The nanobody covered a patch on a bacterial Smr domain-containing protein made up of one face of a helix, the neighboring strand and nearby loops. All structures and binding effects described here came from computation, and none was measured in a laboratory.

Target sequence: MVKIKRETYTLEMQDVKTETRLDLHEKRVHEVEELLSKFIDRAIINDLERLVVIHGKGSGRVQREVWRYLESNPAVSSYEFAGTREGSYGATVVILK

Starting nanobody: DVQLVESGGGSVQAGGSLRLSCAASGKTLLGLLVGWFRQAPGKEREGVAAGNFAIDKLYYADSVKGRFTVSLDNAENTVYLQMNSLKPEDTALYYCAAARPGLGDPLSPERYDYWGQGTQVTVSS

The predicted pose of the binder on its target:
């Protein structure tokens, strides 16, 4: 019996190339903790120090939830709004230990 | 950089009230950890109150809980310390300070990068 194997493209567009940036601006508040914790865990494993989390300006609900999570995570040394070139008040720079 | 200017200090009798102000320029205080500190003669500088106002997280020294309230007027980029039921032991030079949020005790002076010049509060018996 000859099995025909089709090459399957299982690539996700959010692959390795997004290790230092996470875009949450289209996400809902309840999705933030899971996505952000996975992102930071991967960053720790890869020995990364500086991350950018894009959350948007809008009502501020996603930004506030991002900051609540960052405040509670002991791996986070500091965080602040990004500079003009990195999204300003629509993004947060995160410095890990 | 952030520049901080305190005002509102003065003399008051025990049981009285004062409101301190700390006006900032350079950065919005909403995105920072903002703290109030005090130093009495012969004592070390100690944390009184602090706030991460973007997430509504406030911190108070046990000695001032229930008497002092820290708040932010984001439109004026000004943080306040409302001091009620003042006691003679509250007499001190009061400082406003700011830092990036993150790790560290919000009431520890070593946590903070930017400091005001201070405003004197004197509470008489």
């Amino acid at each position: 019996m000859v099995k025909i194997k089709r090459e399957t493209y299982t690539l996700e567009m959010q692959d390795v190339k997004t290790e230092t940036r996470l875009d949450l601006h289209e996400k809902r508040v309840h999705e933030v903790e899971e996505l952000l914790s996975k992102f930071i865990d991967r960053a720790i494993i890869n020995d990364l120090e500086r991350l950018v989390v894009i959350h948007g300006k809008g009502s501020g609900r996603v930004q506030r939830e991002v900051w609540r999570y960052l405040e509670s995570n002991p791996a986070v040394s500091s965080y602040e709004f990004a500079g003009t070139r990195e999204g300003s008040y629509g993004a947060t720079v995160v410095i890990l230990k | 950089d952030v520049q901080l200017v305190e005002s509102g200090g003065g003399s008051v009798q025990a049981g009285g009230s004062l409101r301190l102000s700390c006006a900032a320029s350079g950065k919005t205080l909403l995105g920072l950890l903002v703290g109030w500190f005090r130093q009495a003669p012969g004592k070390e500088r100690e944390g009184v109150a602090a706030g991460n106002f973007a997430i509504d997280k406030l911190y108070y020294a046990d000695s001032v809980k229930g008497r002092f309230t820290v708040s932010l007027d984001n439109a004026e980029n000004t943080v306040y310390l409302q001091m009620n039921s003042l006691k003679p032991e509250d007499t001190a030079l009061y400082y406003c300070a700011a830092a990036r949020p993150g790790l560290g005790d919000p009431l520890s002076p070593e946590r903070y990068d930017y400091w005001g010049q201070g405003t004197q509060v004197t509470v008489s018996s």

Residues are numbered sequentially along each chain, without an antibody numbering scheme. Initially, the binder's CDR1 touched the target's Tyr89, CDR2 lay against the helix around Trp67, and CDR3 followed the strand from Ser77 to Glu80. Each design was made from, and compared with, the best one so far, called the baseline.

## Design 1: R100I

R100I in CDR3 left predicted affinity about level, so the starting nanobody remained the baseline. Arg100 had packed against the target's Glu80 and formed a salt bridge with it. Isoleucine gave up the charge pair but touched both Ser78 and Glu80, which suggested that packing could stand in for an exposed salt bridge.

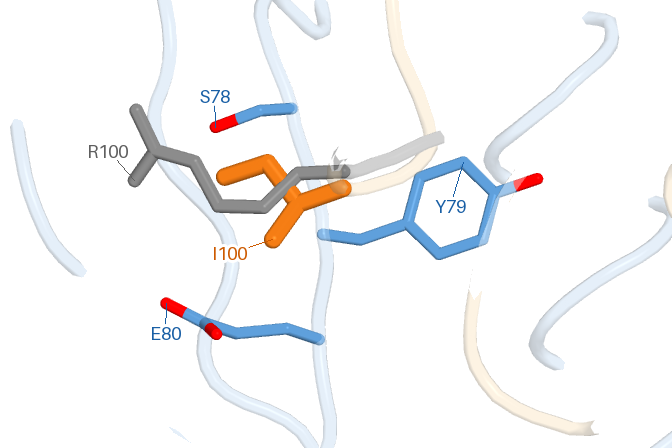
R100I beside the target's Ser78, Tyr79 and Glu80, with the old side chain gray, the new one orange and target residues blue. The close-ups each come from a single predicted structure, whose polar contacts are dashed; the discussion ignores those that don't recur across predictions.

## Design 2: D56K

The calculation disfavored D56K in CDR2, and it was dropped. Neither aspartate nor lysine held a steady contact with the target, so contacts did not explain the loss. Repulsion between lysine and the target's Arg64 and Arg68 was one possibility.

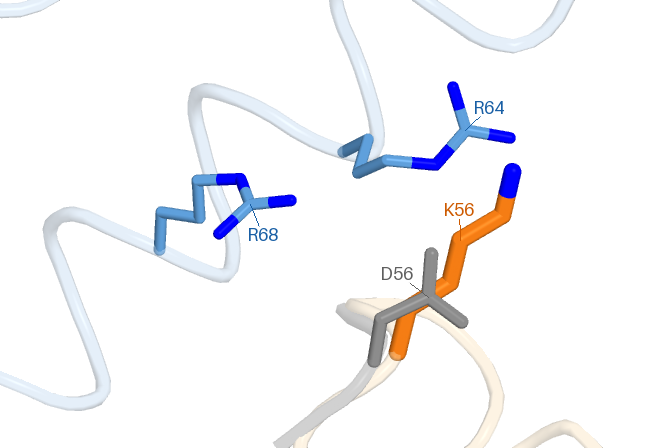
D56K with the target's Arg64 and Arg68.

## Design 3: A54F

With A54F in CDR2, predicted affinity rose, and this became the baseline. Alanine had reached only the target's Trp67, whereas phenylalanine also met Gln63, Arg64 and Phe81. The ring probably filled space between helix and strand, where two aromatic residues and the hydrocarbon stems of polar side chains offered it a broad surface.

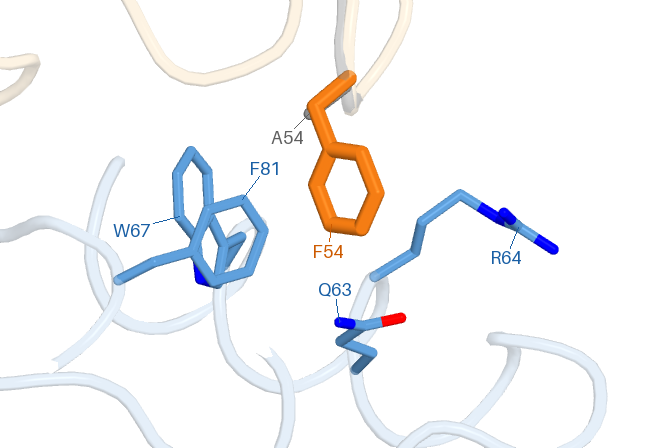
A54F among the target's Gln63, Arg64, Trp67 and Phe81.

## Design 4: F54M and G102S

Combining F54M in CDR2 with G102S in CDR3 was far inferior by the score, and both were discarded. No reliable binding pose emerged. Methionine removed the ring lying against the target's Trp67 and Phe81, while serine added bulk where Gly102 had skimmed Glu71 and the stretch from Val76 to Tyr79. Either could have been responsible.

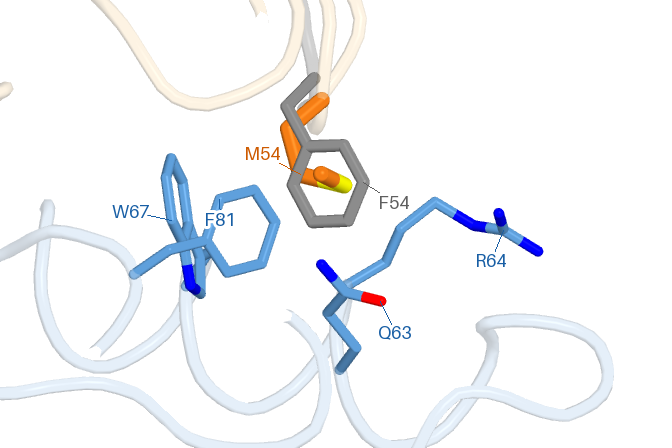
F54M with the target's Gln63, Arg64, Trp67 and Phe81.

## Design 5: I55G and L103R

Predicted affinity fell sharply with I55G in CDR2 and L103R in CDR3, so neither was kept. The complex could not be modelled with confidence. Ile55 had rested on the target's Trp67, Arg68 and Glu71, and Leu103 on Ser77 and Lys97, with a backbone hydrogen bond to Ser77. Losing helix packing or bringing a positive charge near Lys97 may each have hurt.

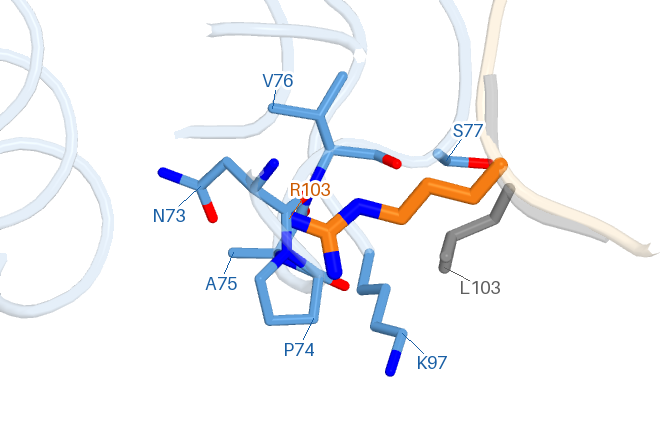
L103R, overlaid on the earlier pose, with the target's Asn73 through Ser77 and Lys97.

## Design 6: G102D

G102D in CDR3 was strongly disfavored by the calculation and was set aside. Glycine had lightly brushed the target's Glu71 and strand, and with aspartate the pose became uncertain. A side chain may have crowded the strand or strained the loop, which would also fit the serine variant. Charge repulsion from Glu71 could have added to the cost.

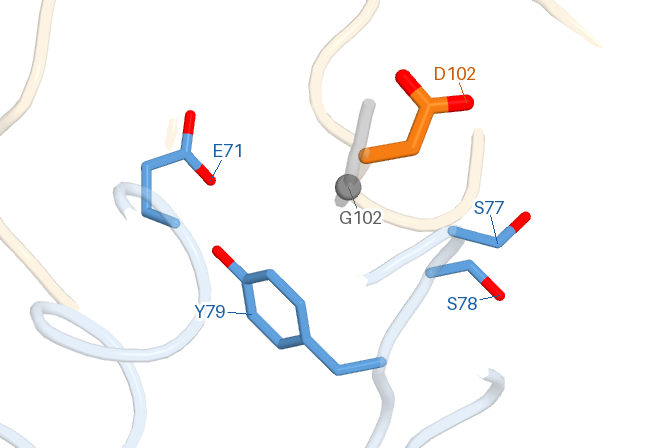
G102D near the target's Glu71, Ser77, Ser78 and Tyr79.

## Design 7: G31F

G31F in CDR1 was superior by the score and joined Phe54 in the baseline. Glycine had only grazed the target's Trp67 and Phe81, but phenylalanine packed against both and reached Tyr89. It likely helped by covering an aromatic cluster that glycine had left largely exposed.

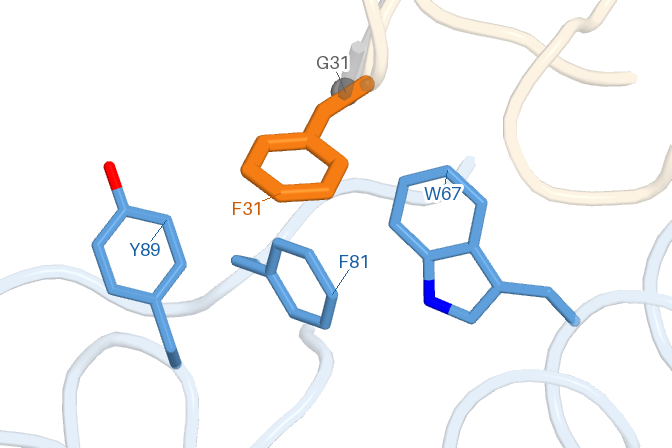
G31F with the target's Trp67, Phe81 and Tyr89.

## Design 8: F31W

Enlarging that CDR1 ring through F31W made predicted affinity fall steeply, and Phe31 stayed. Tryptophan touched the same target residues, Trp67, Phe81 and Tyr89, but the binder's Phe54 lost contact with Phe81. The two binder rings seemed to share limited room, with the bulkier indole displacing its neighbor.

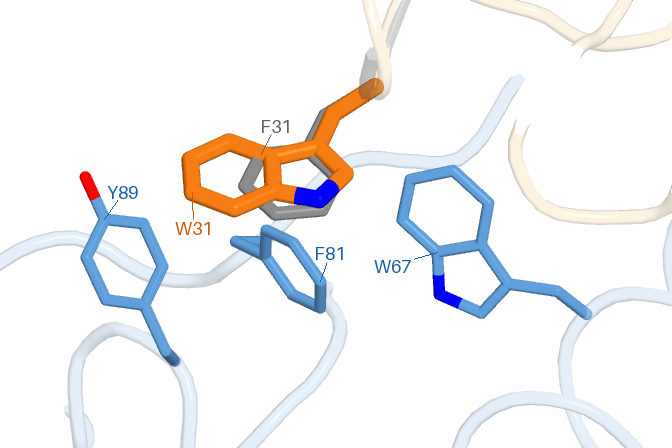
F31W beside the target's Trp67, Phe81 and Tyr89.

## Design 9: T28G

T28G in CDR1 proved inferior by the score and was not retained. Thr28 had touched the target's Tyr89 in the starting design, but had no persistent contact in this baseline, and neither did glycine. The contacts offered no explanation, although glycine may have loosened the loop carrying Phe31.

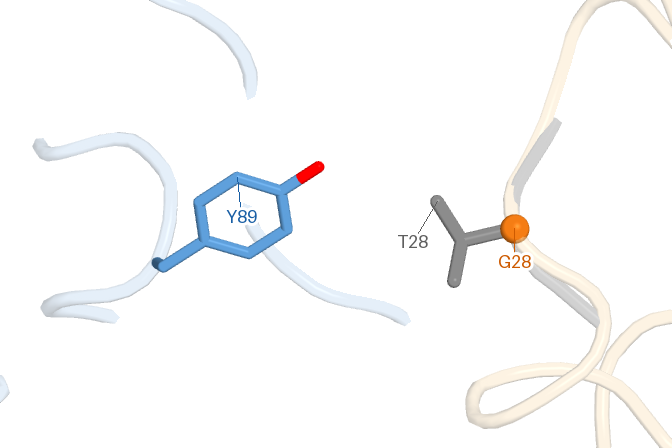
T28G with the target's Tyr89.

## Design 10: F54L

The calculation heavily disfavored F54L in CDR2, leaving the baseline intact. Leucine still touched the target's Arg64 and Trp67 but lost Gln63 and Phe81. Hydrophobicity alone was apparently insufficient, as the shorter, branched side chain could not span helix and strand the way the flat ring had.

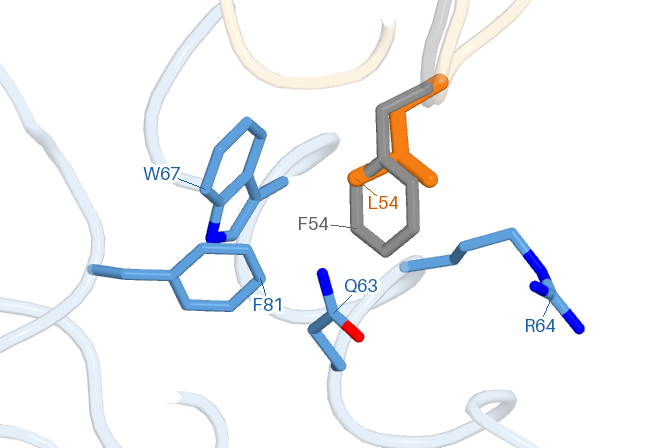
F54L among the target's Gln63, Arg64, Trp67 and Phe81.

## Design 11: N52W and I55D

Together, N52W and I55D in CDR2 brought a large fall in predicted affinity and were rejected. The model gave no dependable pose. Tryptophan replaced an asparagine that had hydrogen-bonded to the target's Tyr79, and aspartate put a negative charge where Ile55 had packed on Trp67, Arg68 and Glu71. Both were plausible causes, and their effects could not be separated.

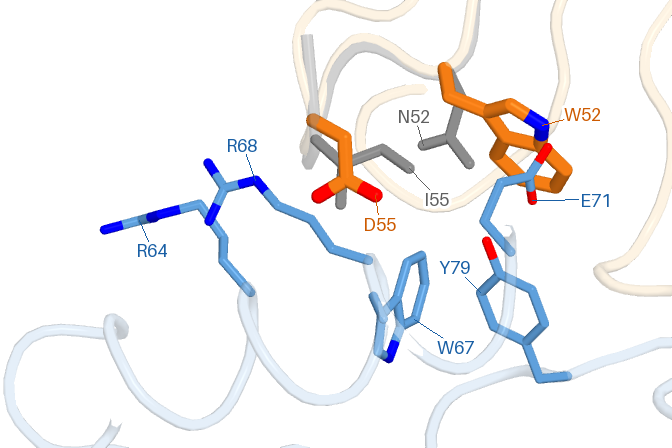
N52W and I55D, overlaid on the earlier pose, with the target's Arg64, Trp67, Arg68, Glu71 and Tyr79.

## Design 12: R100L and L103F

The CDR3 pair R100L and L103F was favored by the calculation, and both entered the baseline. Leu100 kept arginine's packing on the target's Ser78 and Glu80 without the salt bridge. Leu103 had touched Pro74, Ser77 and Lys97, whereas Phe103 lay against Ser72, Asn73 and Pro74, and its backbone hydrogen bond moved from Ser77 to Val76.

Elsewhere, the binder's Asn52 gained a hydrogen bond to Glu71 and Ile55 reached Arg64, while Pro101 lost Trp67. This suggested a modest reseating of the interface, which could not be credited to either mutation alone.

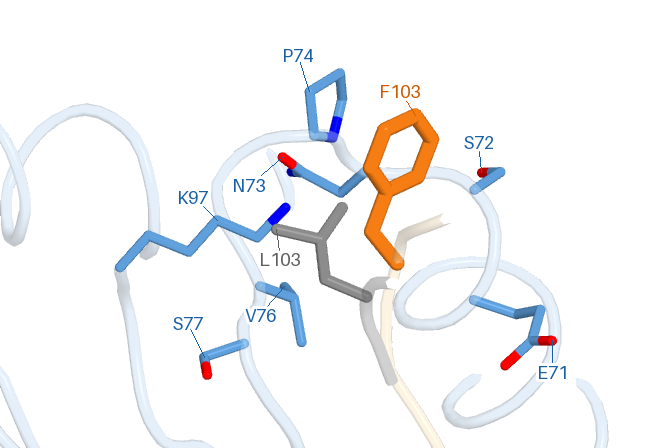
L103F with the target's Glu71 through Ser77 and Lys97.

## Design 13: F31L and L100Y

F31L in CDR1 with L100Y in CDR3 was much inferior by the score, and neither was carried forward. No convincing pose was found. Leucine took away the ring facing the target's Trp67, Phe81 and Tyr89, while tyrosine added bulk over Ser78 and Glu80. Lost aromatic packing, crowding or both might have accounted for it.

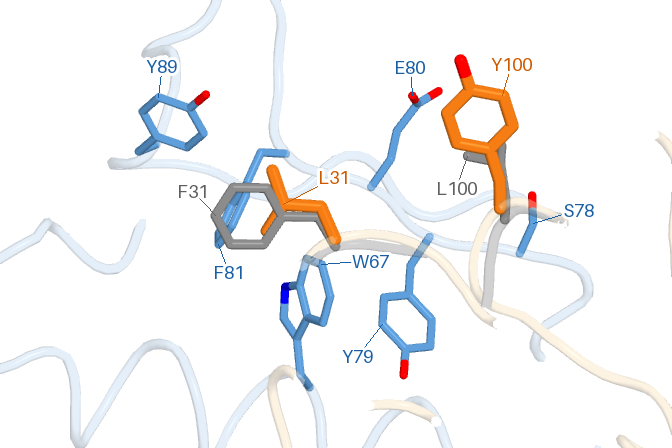
F31L and L100Y, overlaid on the earlier pose, with the target's Trp67, Ser78 through Phe81 and Tyr89.

## Design 14: F31Y and F103W

Predicted affinity barely moved with F31Y in CDR1 and F103W in CDR3, so the baseline stood. Tyr31 retained the target's Trp67, Phe81 and Tyr89. Trp103 preserved the contacts with Ser72, Asn73 and Pro74 and the backbone bond to Val76, and added Lys97. Both substitutions appeared tolerated, though opposing effects could have canceled.

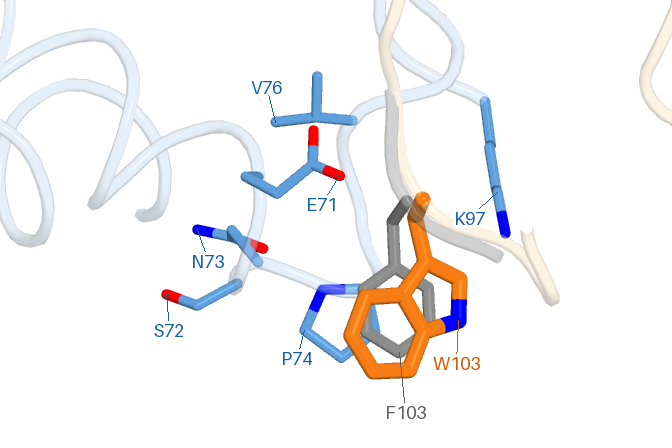
F103W near the target's Glu71, Ser72, Asn73, Pro74, Val76 and Lys97.

## Design 15: F54L and F103Y

Pairing F54L in CDR2 with F103Y in CDR3 was strongly disfavored by the calculation, and both were abandoned. Without a trustworthy pose, it was unclear whether tyrosine could keep Phe103's place beside the target's Pro74. Leucine at 54 had already been costly by itself, so the result said little about Tyr103.

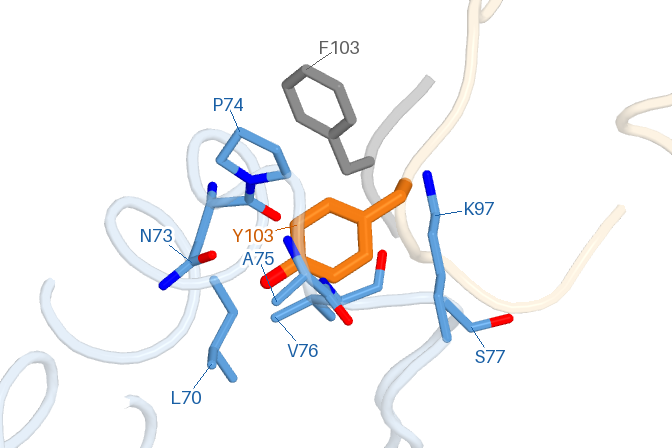
F103Y, overlaid on the earlier pose, with the target's Leu70, Asn73 through Ser77 and Lys97.

## Design 16: F54L

Made alone on the updated baseline, F54L again sent predicted affinity far down, and Phe54 stayed. The pose shifted, and leucine had no steady target contact where phenylalanine had met Gln63, Arg64, Trp67 and Phe81. The binder's Phe31 also lost Trp67, and Ile55 lost Arg64, suggesting that the ring helped position its neighbors.

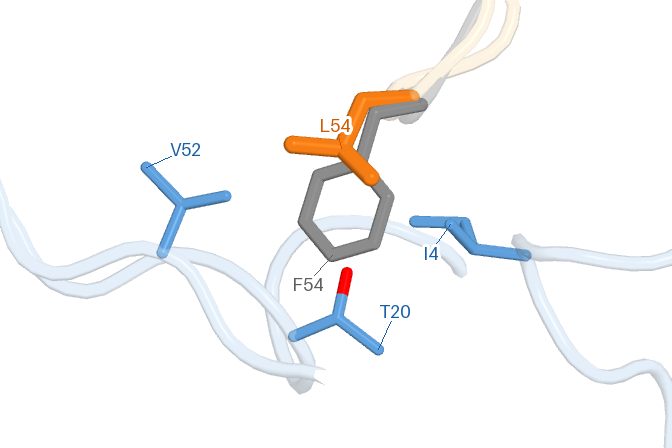
F54L, with the old binder overlaid on the new pose and the target's Ile4, Thr20 and Val52 drawn.

## Design 17: Y59F

Y59F in CDR2 was about equal by the score and was not adopted. Removing the hydroxyl broke a hydrogen bond to the target's Glu71, leaving only a glancing contact. That bond seemed to contribute little, perhaps because water could replace it.

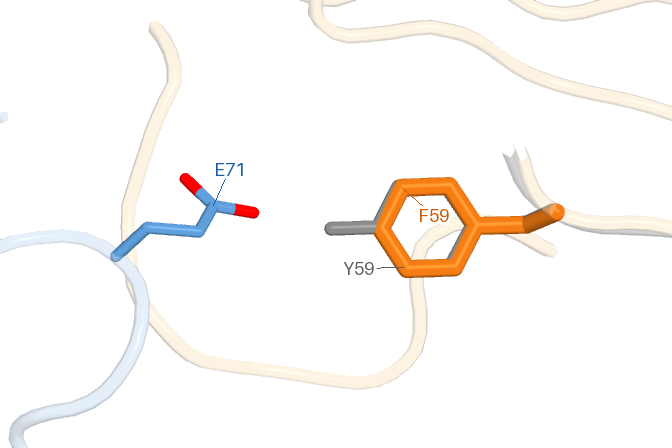
Y59F beside the target's Glu71.

## What the predictions favored

The best overall was design 12, which carried G31F, A54F, R100L and L103F. It had a confidently modelled interface and far higher predicted affinity than the start.

Final nanobody: DVQLVESGGGSVQAGGSLRLSCAASGKTLLFLLVGWFRQAPGKEREGVAAGNFFIDKLYYADSVKGRFTVSLDNAENTVYLQMNSLKPEDTALYYCAAALPGFGDPLSPERYDYWGQGTQVTVSS

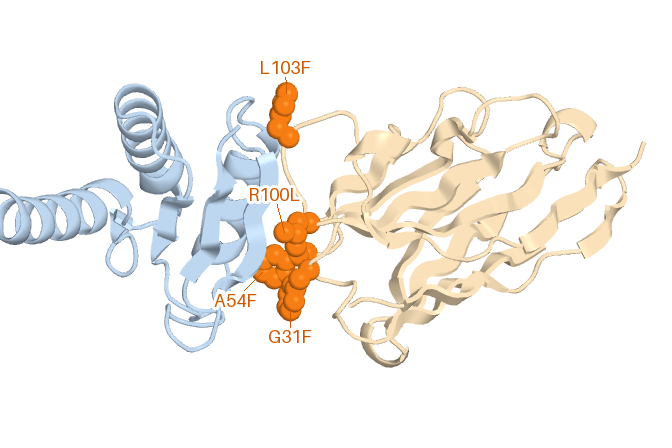
The final complex, with the target pale blue, the binder pale orange and side chains that differ from the start as orange spheres.

Above all, the predictions favored covering the target's Trp67, Phe81 and Tyr89 with well-fitted aromatic rings: phenylalanine at binder position 54, and phenylalanine or possibly tyrosine at 31. Alongside them, Ile55 packed on the helix and Asn52 hydrogen-bonded to Glu71 and Tyr79, although neither was mutated alone.

In CDR3, the favored arrangement had an aliphatic residue at 100, glycine at 102 and an aromatic ring at 103 beside the target's Pro74, with backbone hydrogen bonds from Pro101 to Tyr79 and Phe103 to Val76. The salt bridge to Glu80 and the binder's Tyr59 hydroxyl appeared dispensable.

The clearest changes to avoid were leucine at 54, tryptophan at 31 and aspartate at 102. Lysine at 56 and glycine at 28 carried smaller predicted costs, even though neither position made steady contact with the target.